# Substitutions in a minibinder against a Synechocystis FecR domain protein

The target is a FecR protein domain-containing protein from Synechocystis.

Target sequence: MITRSHLSNSQIRKILNLSLVGSAPLMALGWLVAPSQAQISQAVVQEILDGPQVYIEEIQAKVDDQAEFGQVIVTKESRAGILFNNGAAGRLSQNASVIVGQCVELERGKLLASGPVNGCMAGVSVAVTGTVYVMEKNEGQSGEIKVLEGAVLVSDPENPGQTTRVKAGEKVSVLEGILGSVIPMAPEELVALLSGSLFNGFSIPITPDGALQTMCSNLLPGLSCSTGGASYSPPIPIPSLPVSIPLPRFGF

Starting binder sequence: MDEAYLMMFYLRSFHKQIEALKKEGTKEAKEAEKQFRKWREEIRKSQDLEEAEKYYKLMKELLKELE

Folding the sequences together gives this model.
């Protein structure tokens, strides 16, 4: 019994497997999932675009399939729309990989996130309260964080008291956990992003009103830009519509 | 850093090594990959940080023997 020591990989595997199989599966499951400390984060695949190449844990996914906490969602030639269990939304570019969790980890590609979804990539954490932002991961441990609505706090997880605020219309580069300067997105970059693959073709809308108004103002100087009426201007004093126009029910 | 973020560190670490082992293609790499997939899934379901740290150390030890 004693000489099954740690030097043998196959002995380590067999010992661990035997002890896990025989113990107490019911009690371990029930008590090890403590809701107050465990991430209960799930992601439902809501949309699949550009073919069927979306995978959860290497199994081809269909619309309504669910990735659980810690599971990996991969896209190849397809794009995906995702609904998290807290009502936040995400979108994956082609050739993307994410790990589902409280910090949604982007390993490759691009992730658009809308709502209270914290992100991770390239050695930094992104904390949000209700934002529209994009993470773009390049090869290695580099990428960019681009904010379209609201703000994020970016930090090194090993130094969480030191945060960098990135506001709507701004971006920051990341290399191996080191942040570059926070700079404004160029108008052309904003247009390319808002008209690109993270926005085009999806049926369920994500509408970063401030960024859309900025794009409209840049493209059509001299016109009044509005993305649905009152989002950027103070509500004109029409706080309650007179009964003269019944509003149609909302569409989805 | 809270416990959910630490659990994600362990799960990410296993996932990275699994992806690297898939590319090597040797018999030893395939056996290690199978074991790491099993440990990763056990850790994911249990959410037990002490178990995750133990398996993480075993993963590092096995990786040293593969090089």
């Amino acid at each position: 019994m004693i000489t099954r020591s740690h030097l043998s990989n196959s002995q380590i595997r067999k010992i661990l497997n035997l002890s896990l199989v025989g113990s107490a599966p019911l009690m371990a499951l029930g008590w090890l999932v403590a809701p107050s400390q465990a991430q209960i984060s799930q992601a439902v695949v809501q949309e699949i675009l550009d073919g069927p190449q979306v995978y959860i844990e290497e199994i081809q996914a269909k619309v309504d399939d669910q990735a659980e906490f810690g599971q990996v969602i991969v896209t190849k030639e397809s794009r995906a729309g995702i609904l998290f269990n807290n009502g936040a939304a995400g979108r994956l570019s082609q050739n993307a990989s994410v790990i589902v969790g409280q910090c949604v980890e982007l390993e490759r590609g691009k992730l658009l996130a809308s709502g209270p979804v914290n992100g991770c990539m390239a050695g930094v954490s992104v904390a949000v309260t209700g934002t529209v932002y994009v993470m773009e991961k390049n090869e290695g441990q580099s990428g960019e964080i681009k904010v379209l609505e609201g703000a994020v706090l970016v930090s090194d997880p090993e130094n969480p008291g030191q945060t960098t605020r990135v506001k709507a219309g701004e971006k920051v580069s990341v290399l191996e956990g080191i942040l570059g300067s926070v700079i404004p997105m160029a108008p052309e970059e904003l247009v390319a992003l808002l008209s690109g693959s993270l926005f085009n073709g999806f049926s369920i809308p994500i509408t970063p009103d401030g960024a859309l108004q900025t794009m409209c103002s840049n493209l059509l100087p001299g016109l009044s830009c509005s993305t649905g009426g009152a989002s950027y201007s103070p509500p004109i004093p029409i706080p309650s519509l007179p009964v003269s126009i019944p509003l149609p029910r909302f569409g989805f | 850093m809270d416990e959910a973020y630490l659990m994600m560190f362990y799960l990410r670490s296993f996932h990275k090594q699994i992806e690297a082992l898939k590319k090597e293609g040797t018999k030893e790499a395939k056996e290690a990959e199978k074991q790491f997939r099993k440990w990763r899934e056990e850790i994911r379901k249990s959410q037990d940080l002490e178990e995750a740290e133990k398996y993480y150390k075993l993963m590092k030890e096995l990786l040293k023997e593969l090089e």

All structures and binding effects described here are computed, and none has been measured.

## K38T

The binder's Lys38, in helix 2, has no stable contact with the target. Replacing it with threonine leaves predicted binding essentially unchanged, and the starting design is retained. The binder sits somewhat differently, but Thr38 also stays clear of the target, which suggests that this position contributes little.

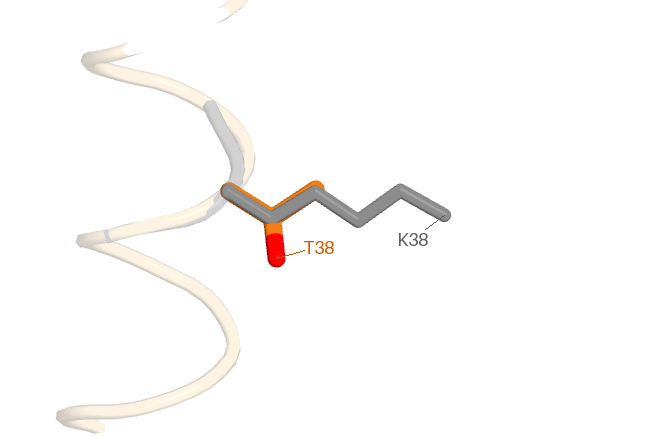
K38T, with the old binder overlaid on the new pose, the old side chain gray and the new one orange; target residues, blue in these close-ups, are too distant to appear. These views use one predicted model apiece and draw its polar contacts as dashes; some don't hold up in repeat predictions, and the text doesn't count them.

## K38R + L58W

This mutant changes the binder's Lys38 to arginine and its Leu58, which rests against target Leu16 from helix 3, to tryptophan. It is predicted to bind worse and is dropped. No reliable binding position emerges. The large indole may fit poorly where leucine sat, but the two substitutions are not separated.

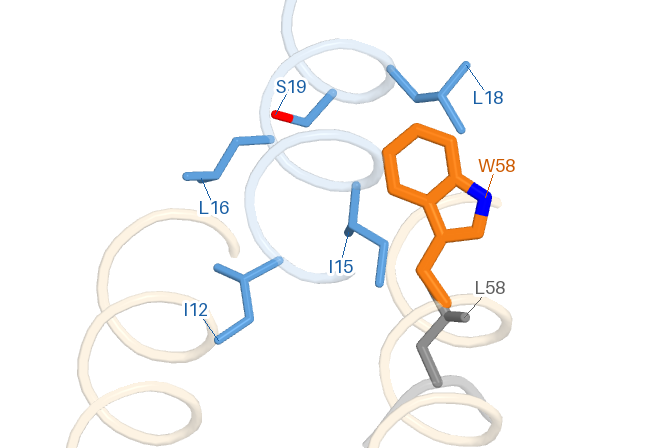
L58W beside target Ile12, Ile15, Leu16, Leu18 and Ser19.

## Y5M + R44F

In binder helix 1, Tyr5 contacts target Gln102 and Cys103 and hydrogen-bonds to Asn118. In helix 2, Arg44 forms a salt bridge with target Glu68 and lies along Phe69, Gly70 and Gln71. Substituting methionine and phenylalanine, respectively, gives a predicted loss, and neither is kept. The mutant's placement is uncertain. Methionine lacks the tyrosine hydroxyl and phenylalanine cannot form a salt bridge, so either could be responsible.

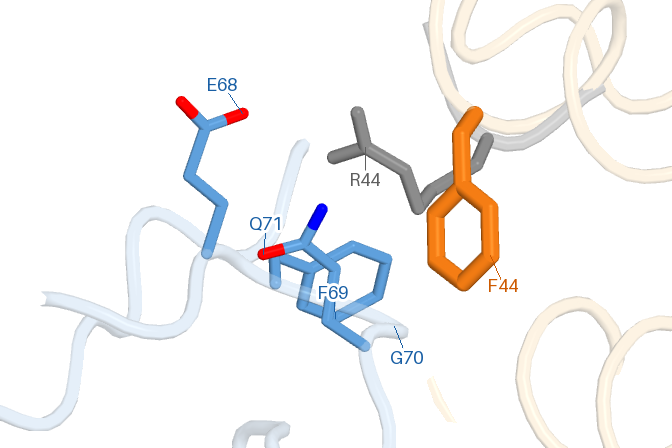
R44F, overlaid on the earlier design's pose, with target Glu68, Phe69, Gly70 and Gln71.

## Y5W + E31A

The binder's Tyr5, next to target Gln102, Cys103 and Asn118, becomes tryptophan, while Glu31 in helix 2, paired with target Arg13, becomes alanine. Predicted affinity stays about level, so the starting design stands. In an altered pose, Trp5 meets target Cys103, Cys120 and Pro157, Ala31 makes no contact, and binder Arg12 leaves target Ile99. The new aromatic packing may offset the lost interactions, or none of these changes may matter much.

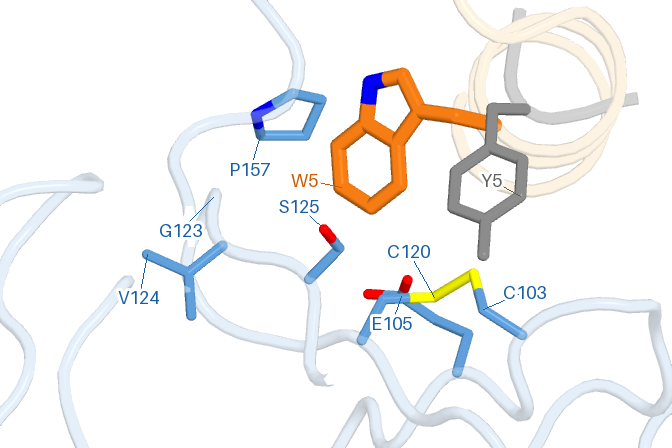
Y5W among target residues including Cys103, Cys120 and Pro157.

## K22F

Lys22, in binder helix 1, forms a salt bridge with Glu58 in a target loop. With phenylalanine here, the modelled interface deteriorates and the substitution is discarded. The mutant cannot be placed with confidence. The likely cause is that an uncharged ring gives the acidic loop no partner in place of the lysine.

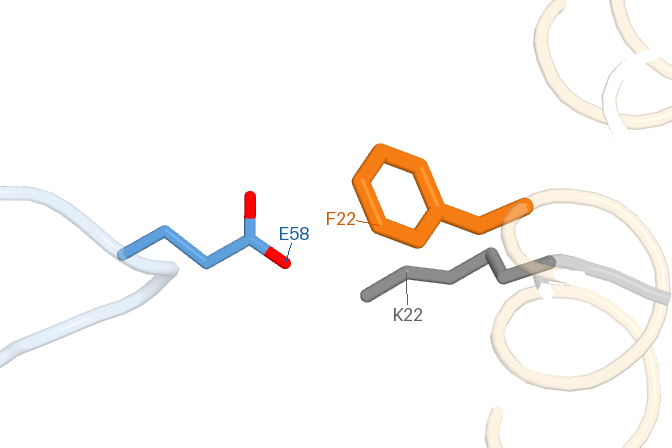
K22F near target Glu58.

## E19K + E65K

The binder's Glu19, in helix 1, lies near the like-charged target Glu58, while Glu65 in helix 3 has no lasting target contact. Changing both to lysine yields a poorer predicted binder, which is not carried forward. Its binding position is unresolved. Removing a repulsion at position 19 would seem helpful, so the contacts do not explain this result.

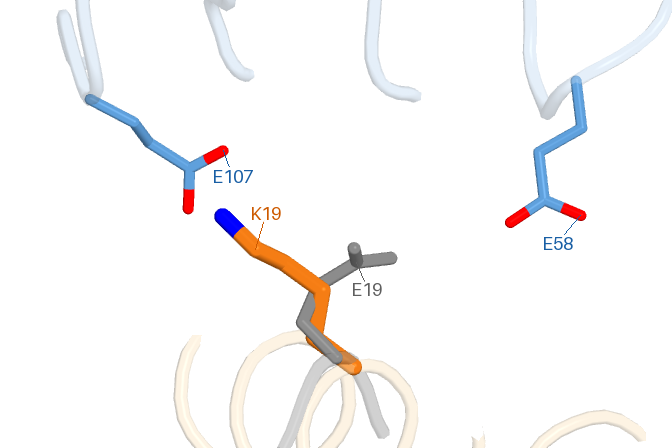
E19K with target Glu58 and Glu107.

## H15R

His15, in binder helix 1, touches target Val72 and hydrogen-bonds to Glu107, both in strands. Arginine brings a large predicted gain, and this mutant becomes the best design so far. Arg15 contacts target Val72, Ile99 and Glu107, hydrogen-bonds to Ser97 and forms a salt bridge with Glu107. Its reach and charge plausibly suit this mixed nonpolar and acidic patch. However, the binder also moves, bringing its Gln35, Trp39 and Glu65 against target Leu16, Ser19 and Leu7, respectively, so the gain need not be wholly local.

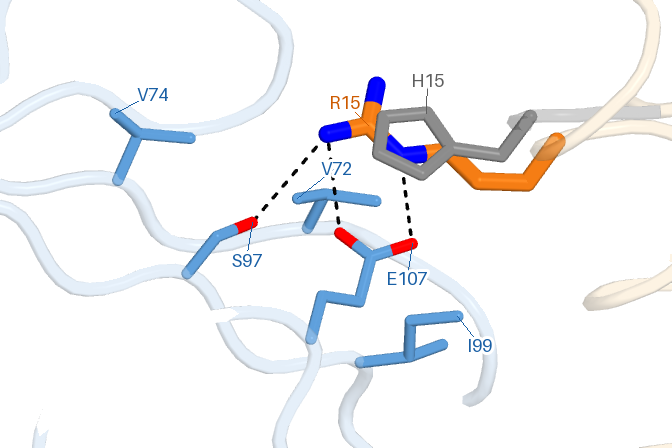
H15R with target Val72, Val74, Ser97, Ile99 and Glu107.

## K16E + E53K

Two charges are reversed on the H15R design, at Lys16 in binder helix 1 and Glu53 in helix 3, neither of which steadily touches the target. Predicted affinity rises, and both substitutions are kept. Glu16 only grazes target Gln141, and Lys53 makes no contact. As the binder repositions, its Met1 and Tyr5 reach target Pro157 and its Met8 reaches Cys103, while Tyr5 leaves Gln102 and Cys103 and Met8 leaves Phe69. The benefit may be indirect, through this reseating of helix 1, and cannot be assigned to either substitution.

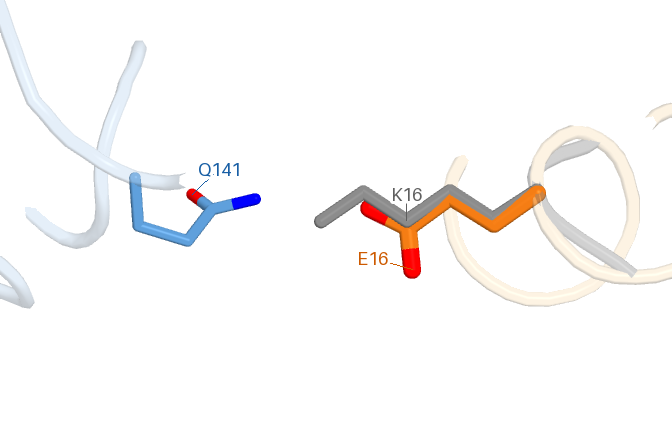
K16E near target Gln141, with the old binder overlaid on the new pose.

## R40K + K45R

In binder helix 2, Arg40 forms a salt bridge with target Glu57 and a hydrogen bond to the Gly70 backbone, whereas Lys45 has no stable contact. With arginine and lysine exchanged, the mutant is predicted to bind much worse and is set aside. Lys40 keeps the salt bridge but loses the hydrogen bond, and Arg45 just brushes target Trp31. In the changed pose, binder Leu62 gains target Ile15 and Met1 loses Pro157. Arginine's branched end may be needed at position 40 to hold both partners, though K45R could also contribute.

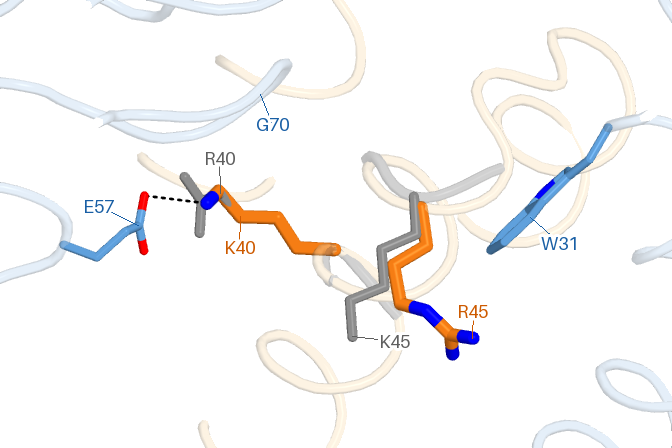
R40K + K45R with target Trp31, Glu57 and Gly70, the old binder overlaid on the new pose.

## R12D

The binder's Arg12, in helix 1, lies against Glu105 on a target strand and forms a salt bridge with it. Aspartate causes a large predicted loss and is rejected. No dependable pose is found. The substitution probably turns attraction into repulsion, since it puts a short acidic side chain opposite a glutamate.

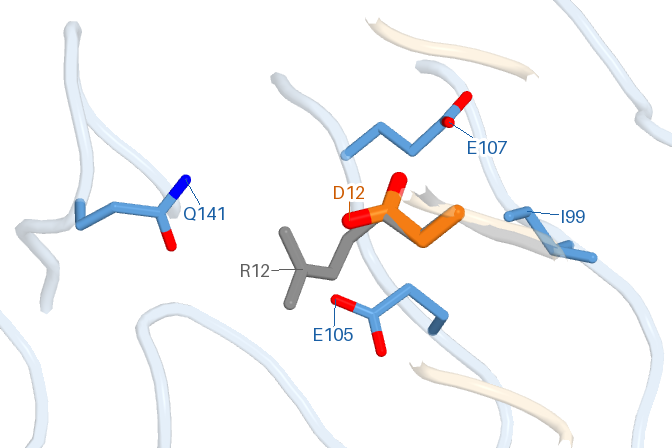
R12D, overlaid on the earlier design's pose, with target Ile99, Glu105, Glu107 and Gln141.

## Q17A

Gln17, in binder helix 1, makes no persistent target contact. The modelled interface improves when it becomes alanine, and Q17A joins the best design so far. The binder settles differently, with Ala17 against target Ile15. A small nonpolar side chain may allow a closer approach to this hydrophobic residue, and alanine also tends to stabilize helices.

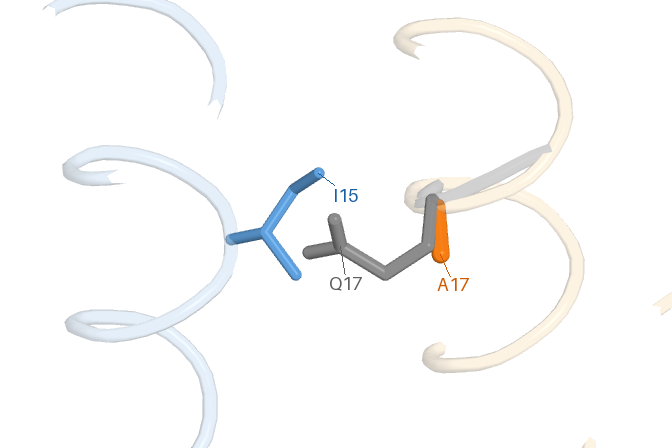
Q17A beside target Ile15, with the old binder overlaid on the new pose.

## R44N

The binder's Arg44 pairs with target Glu68, hydrogen-bonds to the Phe69 backbone and contacts Phe69, Gly70 and Gln71. Predicted affinity falls with asparagine, so arginine stays. Asn44 preserves the hydrogen bond and the contacts with Phe69 and Gly70 but loses Glu68 and Gln71. Length and positive charge therefore appear useful here, consistent with the earlier mutant containing R44F.

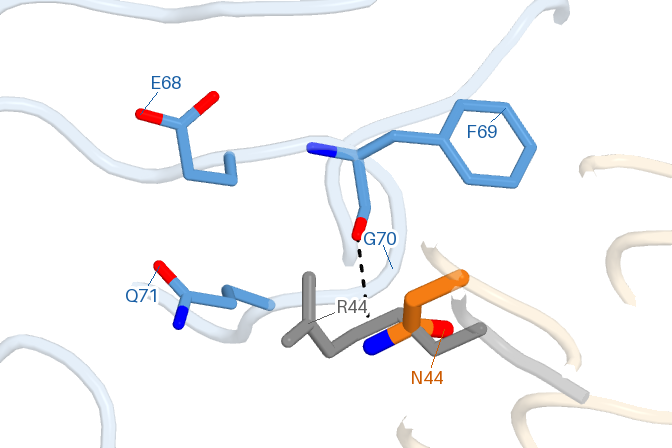
R44N with target Glu68, Phe69, Gly70 and Gln71.

## E16M + E67M

The binder's Glu16 lightly touches target Ile15, Leu18 and Gln141. Its terminal Glu67 contacts target Ile12 and forms a salt bridge with Arg13. Methionine at both positions makes a poorer predicted binder, and both glutamates are retained. The binder moves, and neither methionine holds a target contact. Loss of the Arg13 salt bridge is a plausible cause, although position 16 may share in the effect.

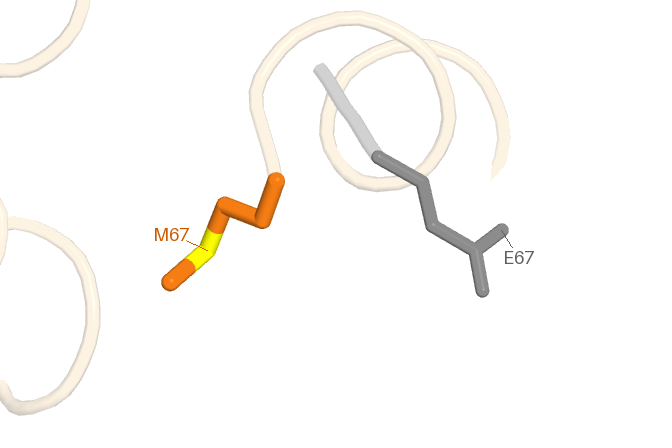
E67M, with the old binder overlaid on the new pose and no target residue near enough to draw.

## R15H + L66F

The binder's Arg15, which contacts target Val72 and Ile99 and pairs with Glu107, reverts to histidine. Leu66, in helix 3 against target Ile2 and Leu7, becomes phenylalanine. This mutant is predicted to bind better and becomes the best design so far. In an adjusted pose, His15 touches Val72 and Glu107 and hydrogen-bonds to the latter, while Phe66 has no steady contact. These contacts do not account for the gain, and neither substitution can be credited alone. Arginine's earlier advantage may depend on the surrounding sequence, or L66F may outweigh its removal.

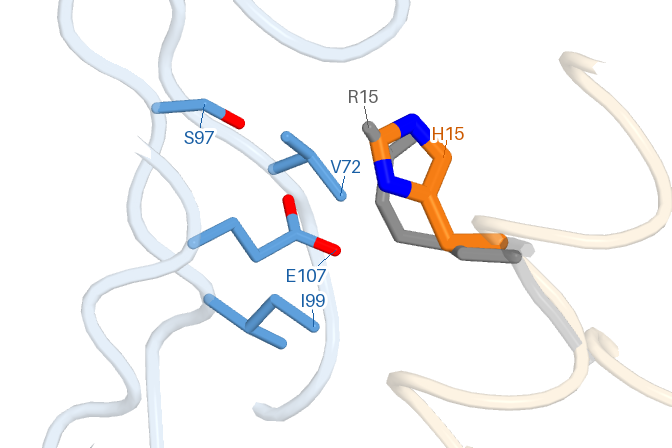
R15H with target Val72, Ser97, Ile99 and Glu107.

## L11F + R37Y

Leu11, in binder helix 1, rests on target Phe69, and Arg37, in helix 2, forms a salt bridge with target Glu58. With phenylalanine and tyrosine in their places, the modelled interface deteriorates sharply, and the pair is discarded. Phe11 contacts target Phe69 and Gly70, while Tyr37 only skims Glu57. Binder Asp2 gains contact and a backbone hydrogen bond with target Pro157, but His15 loses its packing against Glu107, and Arg40 and Arg44 both lose Gly70. Crowding by Phe11, the missing salt bridge or both could explain the loss.

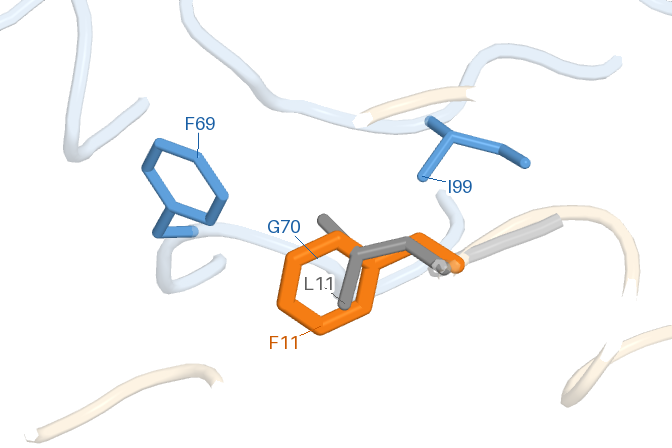
L11F with target Phe69, Gly70 and Ile99, the old binder overlaid on the new pose.

## M1F + K22H

The binder's Met1, now without a stable contact, becomes phenylalanine, and Lys22, paired with target Glu58, becomes histidine. Predicted affinity falls steeply, and neither substitution is kept. The binder is displaced, with Phe1 touching target Glu158, His22 making no contact and binder Glu19 no longer near Glu58. As with K22F, loss of the salt bridge is a likely cause, though M1F is not tested alone.

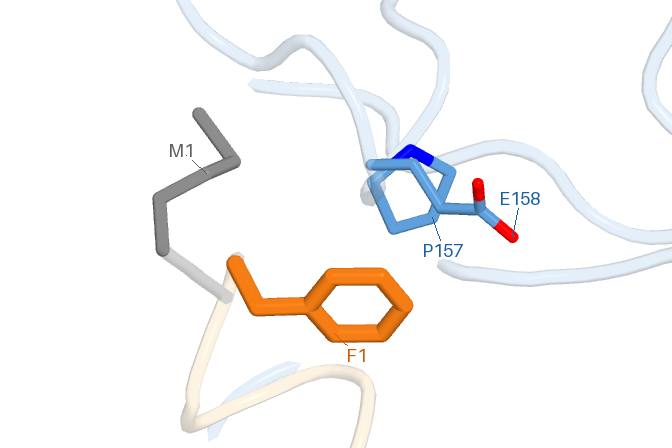
M1F near target Pro157 and Glu158, with the old binder overlaid on the new pose.

## The final design and the target's preferences

The best design overall carries K16E + Q17A + E53K + L66F, with position 15 back at histidine. It has a confidently modelled interface and is predicted to bind far better than the starting design.

Final binder sequence: MDEAYLMMFYLRSFHEAIEALKKEGTKEAKEAEKQFRKWREEIRKSQDLEEAKKYYKLMKELLKEFE

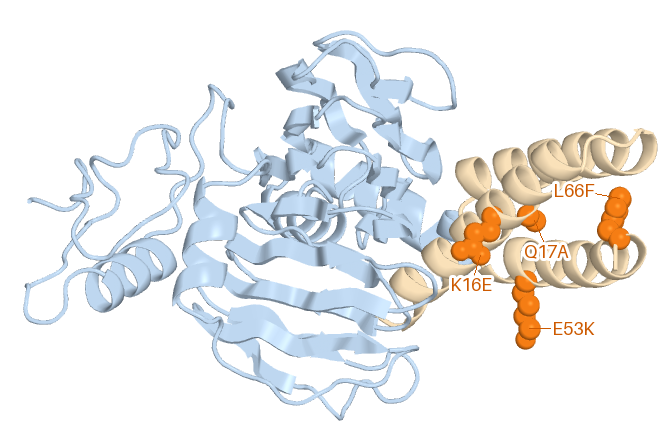
The final complex, with the target pale blue, the binder pale orange and side chains that differ from the start as orange spheres.

The predictions favor long, positively charged binder side chains facing the target's glutamates: Arg12 at Glu105, Lys22 and Arg37 at Glu58, Arg40 at Glu57 and Arg44 at Glu68. Single substitutions support this at positions 12, 22 and 44, while the evidence at 37 and 40 comes from pairs. Arg40 and Arg44 also hydrogen-bond to the target backbone. At position 15, histidine or arginine can touch target Val72 and bond with Glu107.

The modelled nonpolar contacts come mainly from helix 1. Binder Met7 and Leu11, joined by Gln47 from a loop, meet target Phe69. Met8 lies on target Ile99, Gly101, Cys103 and Cys120, Ala4 on Gln102, and Tyr5 on Cys120, Gly123 and Pro157, where tryptophan also appears tolerated.

None of the retained substitutions is among the main final contacts, so the predictions favor preserving this core while varying its surroundings, as with the small alanine at position 17. They disfavor an acid at position 12 and neutral replacements for the basic residues. They also suggest caution with lysine at 40 and bulky aromatics at 11 or 58, although each of these is tested only alongside another substitution.